# A nanobody against a Sulfolobaceae monooxygenase

The target is a protein from Sulfolobaceae annotated as an antibiotic biosynthesis monooxygenase, possibly a single domain of it.

Target sequence: MVSAIITYKVKSEKIKDFEEKAMAMIGLLRKNAKGLNDIKLYRNVEDFTEYIIYMEWENITELMEFPFYSYFKDIMEYGSKNVLIEKPKLRILG

Starting nanobody: QVQLVESGGGLVQAEGSLRLSCLVSGDPSNNYSLGWYRQAPGKQREFVARIDFNGNASYADSVRGRFTISKDNSKKTLYLQMGSLQPEDTAVYYCRLFDSVSYWGQGTQVTVSS

Co-folded model of the target and the binder:
């Protein structure tokens, strides 16, 4: 079992758009992804533009492969161009 | 529903070459990704190579420069051309397809003798 976080920095005018799309994507992962044990979205209460998605996966392979499910094709491009200040940062916790 | 059938495995001498095929049947979306994975005896299954939904190929460091992934959309077939094979490449090789869910093939054995 492996845990990871992804940190997001969101344009302040896009916060509702980010939360809506993040919850939709989390829903798709919960329904369809192999080896996902847990996923949660957190917001920094001291900086409302900063979010963390926490994940637990059965193994490192499933963790590294989740972006290749078909529903990620358009969402990642849209997010990087329209919603995020910077590229998301992945950190594997072990 | 999608099904994957691997073929082309076998016994080969070190430094030899082998081509694996994965026949894709069923009706995947237009946005699927395809890849090869392998599992050696007593080890965890590991990533080998992938063609993502944008057509970009990626390789594990251990096979980069020796293996080539490709697909033929008219034949609905994914290929793995394996060159400069070594005994440590011995494994069961699996095809995997990512659509909304993922699918695995049953695997094909590759054995590289010294």
């Amino acid at each position: 079992m492996v845990s990871a976080i992804i940190t997001y920095k969101v344009k302040s005018e896009k916060i509702k758009d980010f939360e809506e799309k993040a919850m939709a994507m989390i829903g798709l992962l919960r329904k369809n992804a192999k080896g996902l044990n847990d996923i949660k979205l957190y917001r920094n209460v001291e900086d409302f533009t900063e979010y963390i998605i926490y994940m637990e996966w059965e193994n490192i392979t499933e963790l590294m492969e989740f972006p290749f499910y078909s529903y990620f094709k358009d969402i990642m491009e849209y997010g990087s161009k329209n919603v995020l200040i910077e590229k998301p940062k992945l950190r594997i916790l072990g | 529903q999608v099904q994957l059938v691997e073929s082309g495995g076998g016994l080969v001498q070190a430094e030899g070459s082998l081509r694996l095929s994965c026949l894709v049947s069923g009706d995947p979306s237009n946005n699927y990704s395809l890849g090869w994975y392998r599992q050696a005896p007593g080890k965890q299954r590991e990533f080998v190579a992938r063609i993502d939904f944008n057509g970009n190929a990626s390789y594990a460091d251990s096979v980069r420069g020796r293996f080539t992934i490709s697909k033929d959309n008219s034949k609905k077939t994914l290929y793995l051309q394996m060159g400069s094979l070594q005994p440590e490449d011995t494994a069961v090789y699996y095809c995997r397809l990512f659509d909304s869910v993922s699918y695995w093939g049953q695997g094909t054995q590759v054995t590289v003798s010294s």

The site was a largely helical stretch from target Thr61 to Lys73, together with nearby Asn32 and Lys34. It offered acidic Glu62 and Glu65, followed by the aromatics Phe68, Tyr69, Tyr71 and Phe72 around Ser70. Both chains are numbered sequentially, without an antibody numbering scheme. Every structure and binding outcome here was computed, and nothing was measured.

## CDR3 and its neighbours

Step 1 combined R96P and F98V in CDR3. Binder Arg96 had formed a salt bridge with target Glu62, while Phe98 lay against target Glu65, Phe68 and Tyr69. The pair was predicted to impair binding severely, and no reliable complex emerged. Losing the charge, constraining the backbone or removing the ring could each have been responsible.

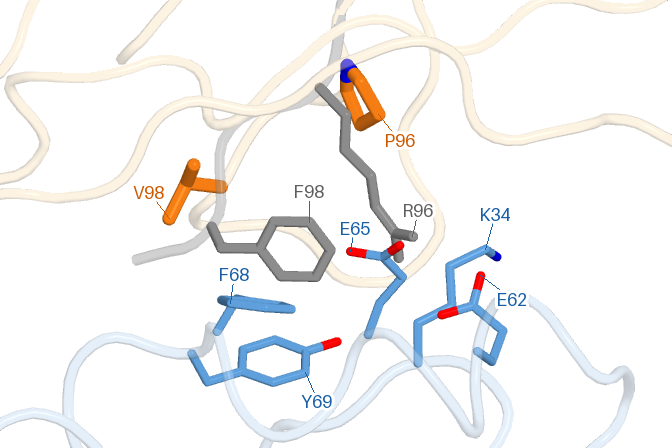
R96P and F98V laid onto the earlier pose near target Glu62, Glu65, Phe68 and Tyr69, with old side chains gray, new ones orange and target residues blue. Throughout, dashed lines are the polar contacts of just the one model drawn; the text counts only contacts that most of the models share.

Step 2 made F98Y and V101E, altering the same ring and a CDR3 valine that rested on target Asn32. The modelled variant was seemingly a far weaker binder, with no dependable placement. Tyrosine preserved the ring, so a charge in the valine's place was the likelier problem.

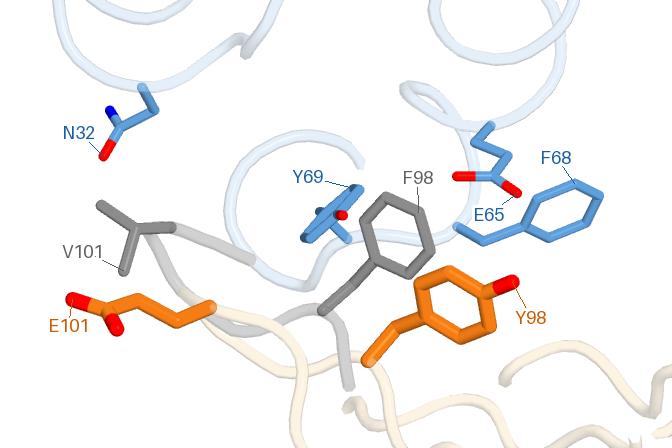
F98Y and V101E near target Asn32, Glu65, Phe68 and Tyr69.

Step 3 replaced those two hydrophobic contacts through F98N and V101N. Much weaker binding was computed, and the pose was uncertain. Small polar amides probably covered this surface poorly.

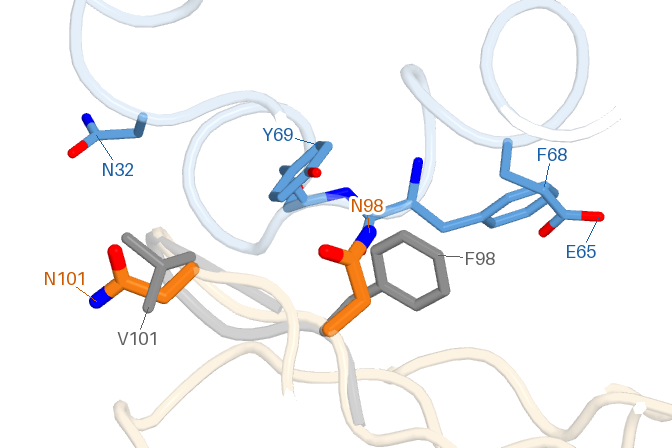
F98N and V101N laid onto the earlier pose near target Asn32, Glu65, Phe68 and Tyr69.

Step 4 paired S33T with V101L. Ser33, in CDR1, had hydrogen-bonded to the backbone of target Phe68, and Val101 had touched target Asn32. Predicted binding deteriorated sharply, leaving no trustworthy pose. Both substitutions added just one carbon, suggesting little spare room at one or both positions.

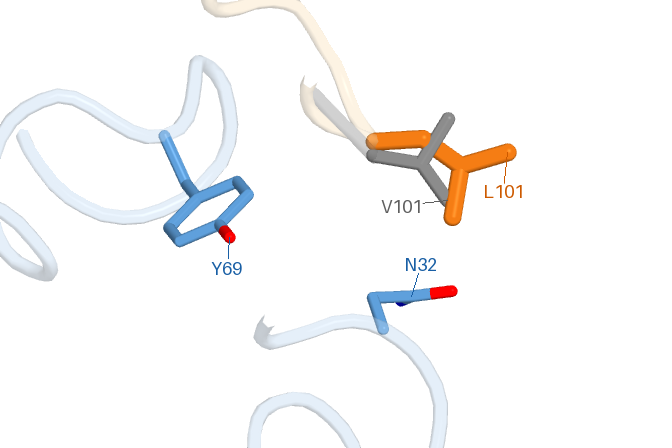
V101L beside target Asn32 and Tyr69.

Step 5 introduced A57I and S100V. Ala57, in CDR2, had no consistent target contact. Ser100, in CDR3, lay against target Tyr71 and hydrogen-bonded through its backbone to target Ser70. With both in place, predicted binding rose, and this became the running best. Val100 kept those contacts and also reached target Asn32, while Ile57 stayed off the interface. Better hydrophobic packing by the valine was the plausible reason, though it was never tested alone.

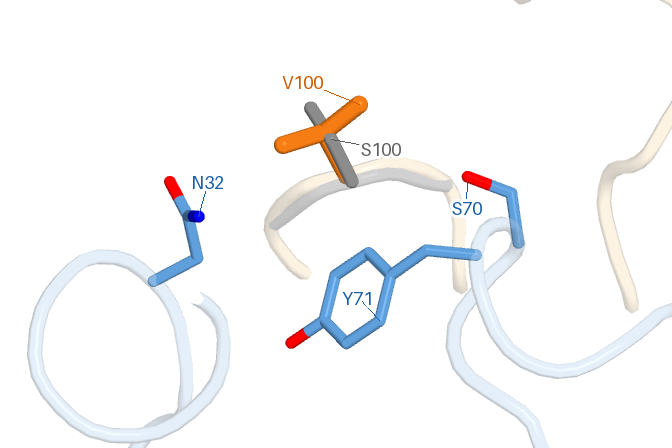
S100V among target Asn32, Ser70 and Tyr71.

## The aromatic patch and Ser70

Step 6 made F53L and F98Y. Phe53, in CDR2, had covered target Phe68, Tyr69, Phe72 and Lys73, with a backbone hydrogen bond to the lysine. Phe98 still sat against target Glu65, Phe68 and Tyr69. The model had this variant binding about as well, so the running best stood. Leu53 touched only target Ser70 and Lys73, and binder Asn31 lost its contact with Ser70. Tyr98 kept its predecessor's packing and added a hydrogen bond to target Glu65, so gain and loss may have cancelled. Its tolerance here also pointed toward V101E as the trouble in step 2.

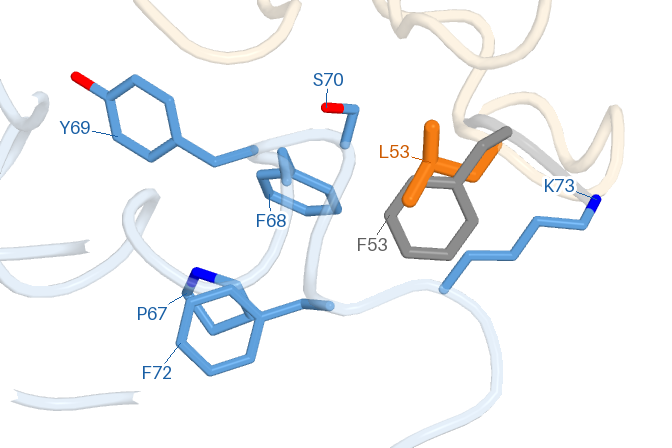
F53L near target Phe68, Ser70, Phe72 and Lys73.

Step 7 combined F98K and V101L, replacing the ring beside target Phe68 and Tyr69 and the valine on target Asn32. The pair appeared to impair modelled binding greatly, and no clear pose was found. Lysine might have complemented target Glu65 but offered no flat face to the aromatics. V101L had also featured in step 4, so either substitution could have been at fault.

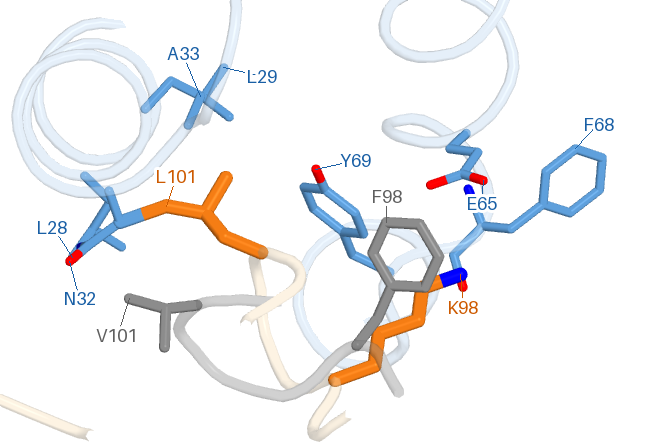
F98K and V101L near target Asn32, Glu65, Phe68 and Tyr69.

Step 8 made D52L and D99M. Asp52, in CDR2, had leaned on target Phe68, and Asp99, in CDR3, had bound target Ser70 through backbone and side-chain hydrogen bonds. This variant was predicted to be a much weaker binder and could not be placed reliably. Hydrophobic replacements may have removed polar interactions that positioned the loops.

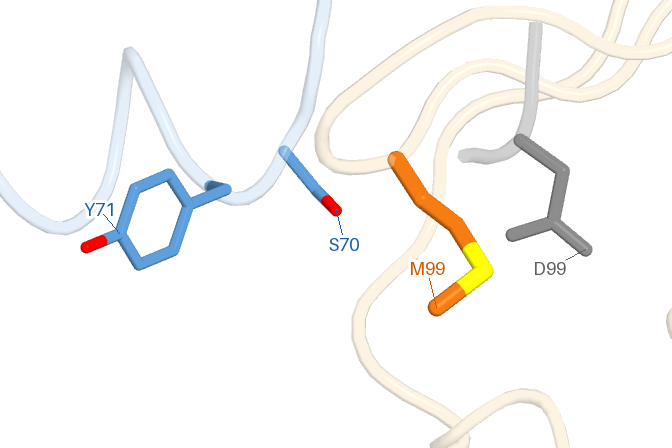
D99M beside target Ser70 and Tyr71.

Step 9 introduced F53Y and N54H in CDR2. Phe53 had spanned the target's aromatic patch and Lys73, which binder Asn54 only grazed. Tighter binding was computed, and the variant became the running best. Tyr53 still packed against target Phe68, Phe72 and Lys73. It gave up the Tyr69 contact and the bond to Lys73 but hydrogen-bonded to the backbone of target Pro67, while His54 settled against Lys73. An anchored ring and fuller coverage of the lysine could both have helped.

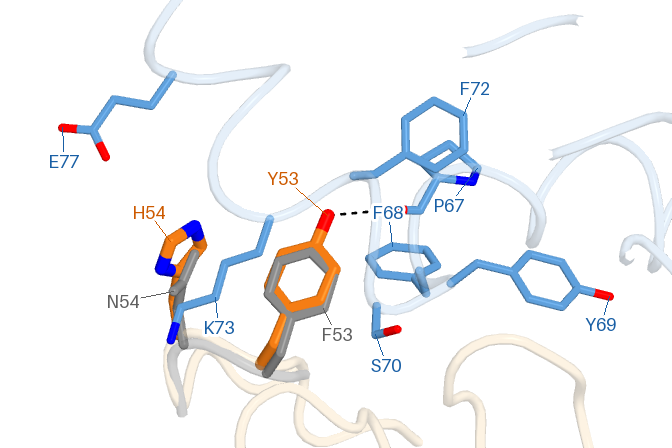
F53Y and N54H near target Pro67, Phe68, Phe72 and Lys73.

## Contacts around Phe68 and Tyr69

Step 10 paired D52T with S102I. Asp52 had touched target Phe68, and Ser102, in CDR3, had touched target Tyr69. Predicted binding deteriorated steeply, with no credible complex. Branched side chains may have fitted badly in one or both places.

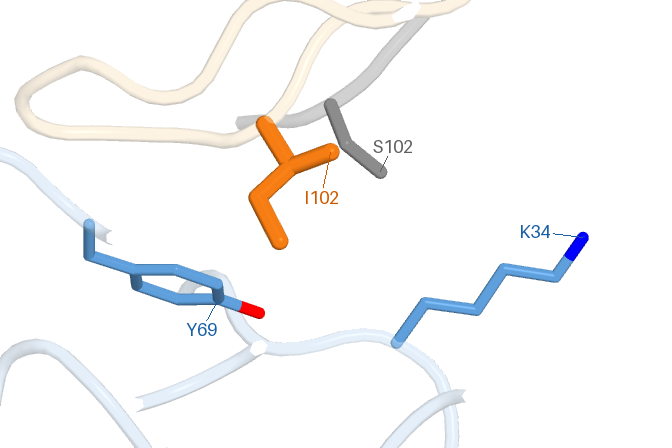
S102I beside target Lys34 and Tyr69.

Step 11 made S33A and S102R, changing the serines that met the target's Phe68 backbone and Tyr69. With these in place, predicted binding fell a long way and the pose became uncertain. Alanine lacked the hydrogen-bonding hydroxyl, and arginine probably brought bulk and like charge near target Lys34.

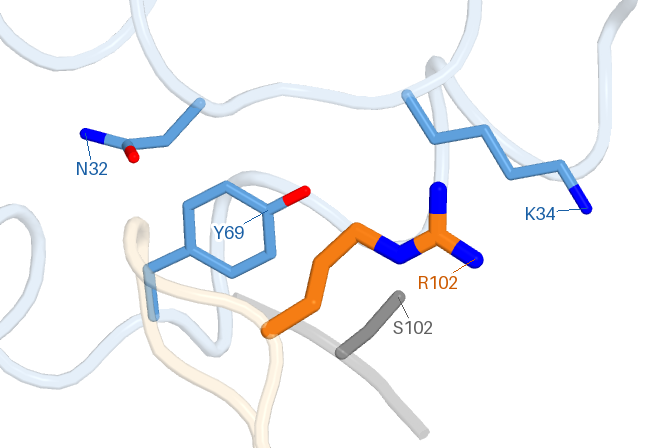
S102R near target Asn32, Lys34 and Tyr69.

## Across the CDR loops

Step 12 combined Y53W and D99A. Tyr53 had bonded to the backbone of target Pro67 while covering the aromatic patch, and Asp99 had gripped target Ser70. The model had the variant binding worse. Trp53 kept the packing but bonded to the target's Phe68 backbone instead, and Ala99 retained only backbone bonds to Ser70. Binder Ser33 lost its own bond to Phe68, and binder Asn31 lost contact with Ser70. The larger ring may have displaced CDR1, although the missing carboxylate could also have mattered.

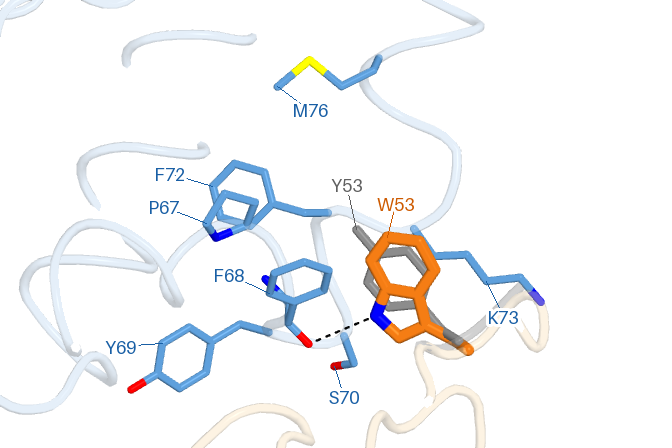
Y53W near target Pro67, Phe68, Phe72 and Lys73.

Step 13 paired Y53W, again replacing the ring bonded to target Pro67, with S29E at a CDR1 serine that only brushed target Ser70. The pair appeared to impair predicted binding. Glu29 made no lasting contact. Trp53 added packing against Pro67 and again bonded to Phe68, and binder His54 gained a hydrogen bond to target Asp74. However, the same Asn31 and Ser33 contacts disappeared, strengthening the inference that tryptophan disturbed CDR1.

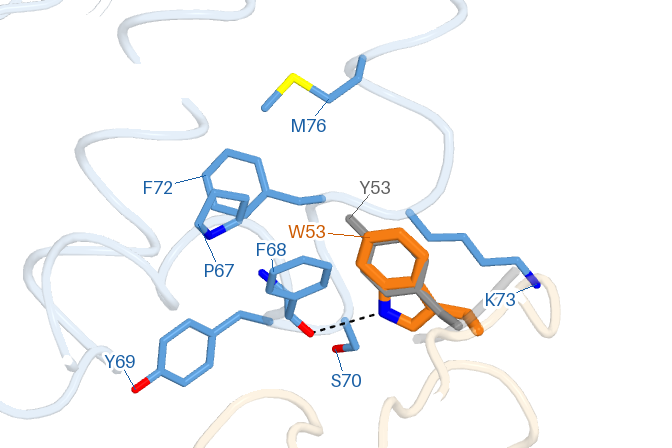
Y53W among target Pro67, Phe68, Ser70, Phe72 and Lys73.

Step 14 made Y53D and V100H. Tyr53 had covered target Phe68, Phe72 and Lys73, and Val100 had nestled against target Asn32 and Tyr71. The modelled variant was seemingly a far weaker binder, without a settled pose. Aspartate probably suited the aromatic patch poorly, and histidine may have crowded the valine's niche.

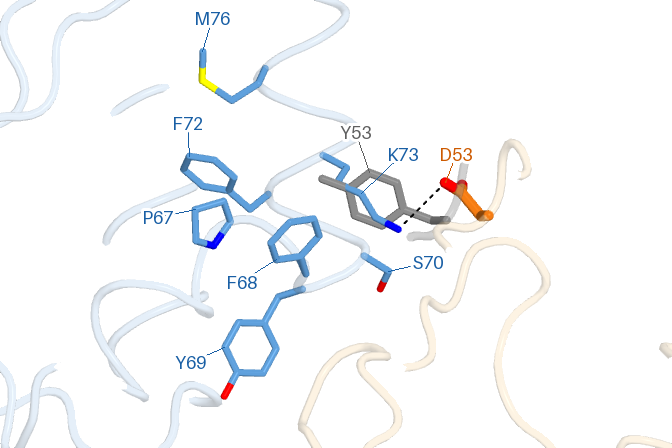
Y53D near target Pro67, Phe68, Phe72 and Lys73.

Step 15 introduced D99R and S102Q at the binder's contacts with target Ser70 and Tyr69, respectively. Much weaker binding was computed, and no dependable complex formed. The charge reversal or the extra length of either side chain could have unseated CDR3.

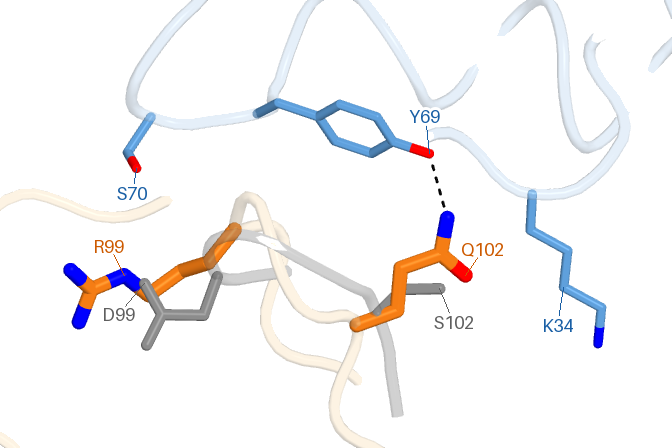
D99R and S102Q near target Lys34, Tyr69 and Ser70.

Step 16 combined V101S and S102Y, whose original residues rested on target Asn32 and Tyr69, respectively. Predicted binding deteriorated greatly. Tyr102 packed against target Lys34 and Tyr69, and binder Arg96 gained a salt bridge to target Glu65, but Ser101 only skimmed Asn32 and Tyr69. Binder Val100 lost Asn32, and framework Tyr37 and Arg45 both lost target Thr61. These scattered losses suggested that the whole nanobody had shifted.

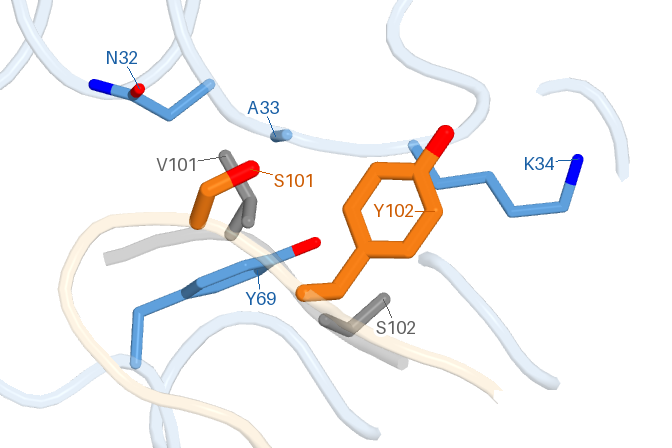
V101S and S102Y near target Asn32, Lys34 and Tyr69.

## What the target favors

The best design came from step 9 and carried F53Y, N54H, A57I and S100V. It was predicted to bind far better than the starting nanobody, with a confidently modelled interface.

Final sequence: QVQLVESGGGLVQAEGSLRLSCLVSGDPSNNYSLGWYRQAPGKQREFVARIDYHGNISYADSVRGRFTISKDNSKKTLYLQMGSLQPEDTAVYYCRLFDVVSYWGQGTQVTVSS

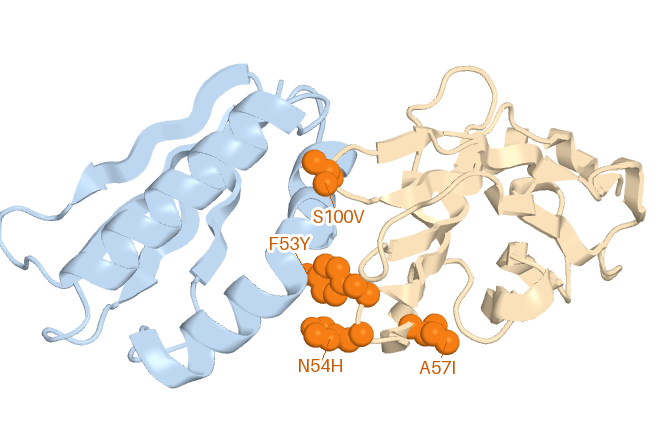
The final complex, with the target pale blue, the binder pale orange and side chains that differ from the start as orange spheres.

The predictions favored aromatic rings around target Phe68: tyrosine at binder position 53, reaching the Pro67 backbone, and phenylalanine or possibly tyrosine at 98. They favored valines at 100 and 101 against target Asn32, and histidine at 54 against target Lys73. The favored polar contacts were binder Asp99 with target Ser70, Ser33 with the Phe68 backbone, and Asn31 with Lys73. Binder Arg50 and Arg96 paired with target Glu65 and Glu62, while framework Tyr37 and Arg45 held Thr61.

The predictions disfavored tryptophan or aspartate at binder position 53, non-aromatic residues at 98 and anything larger than serine at 102. Every variant that replaced Ser33, Asp52, Asp99 or Val101 also fared worse. Because substitutions always came in pairs, these single-position preferences remain inferences.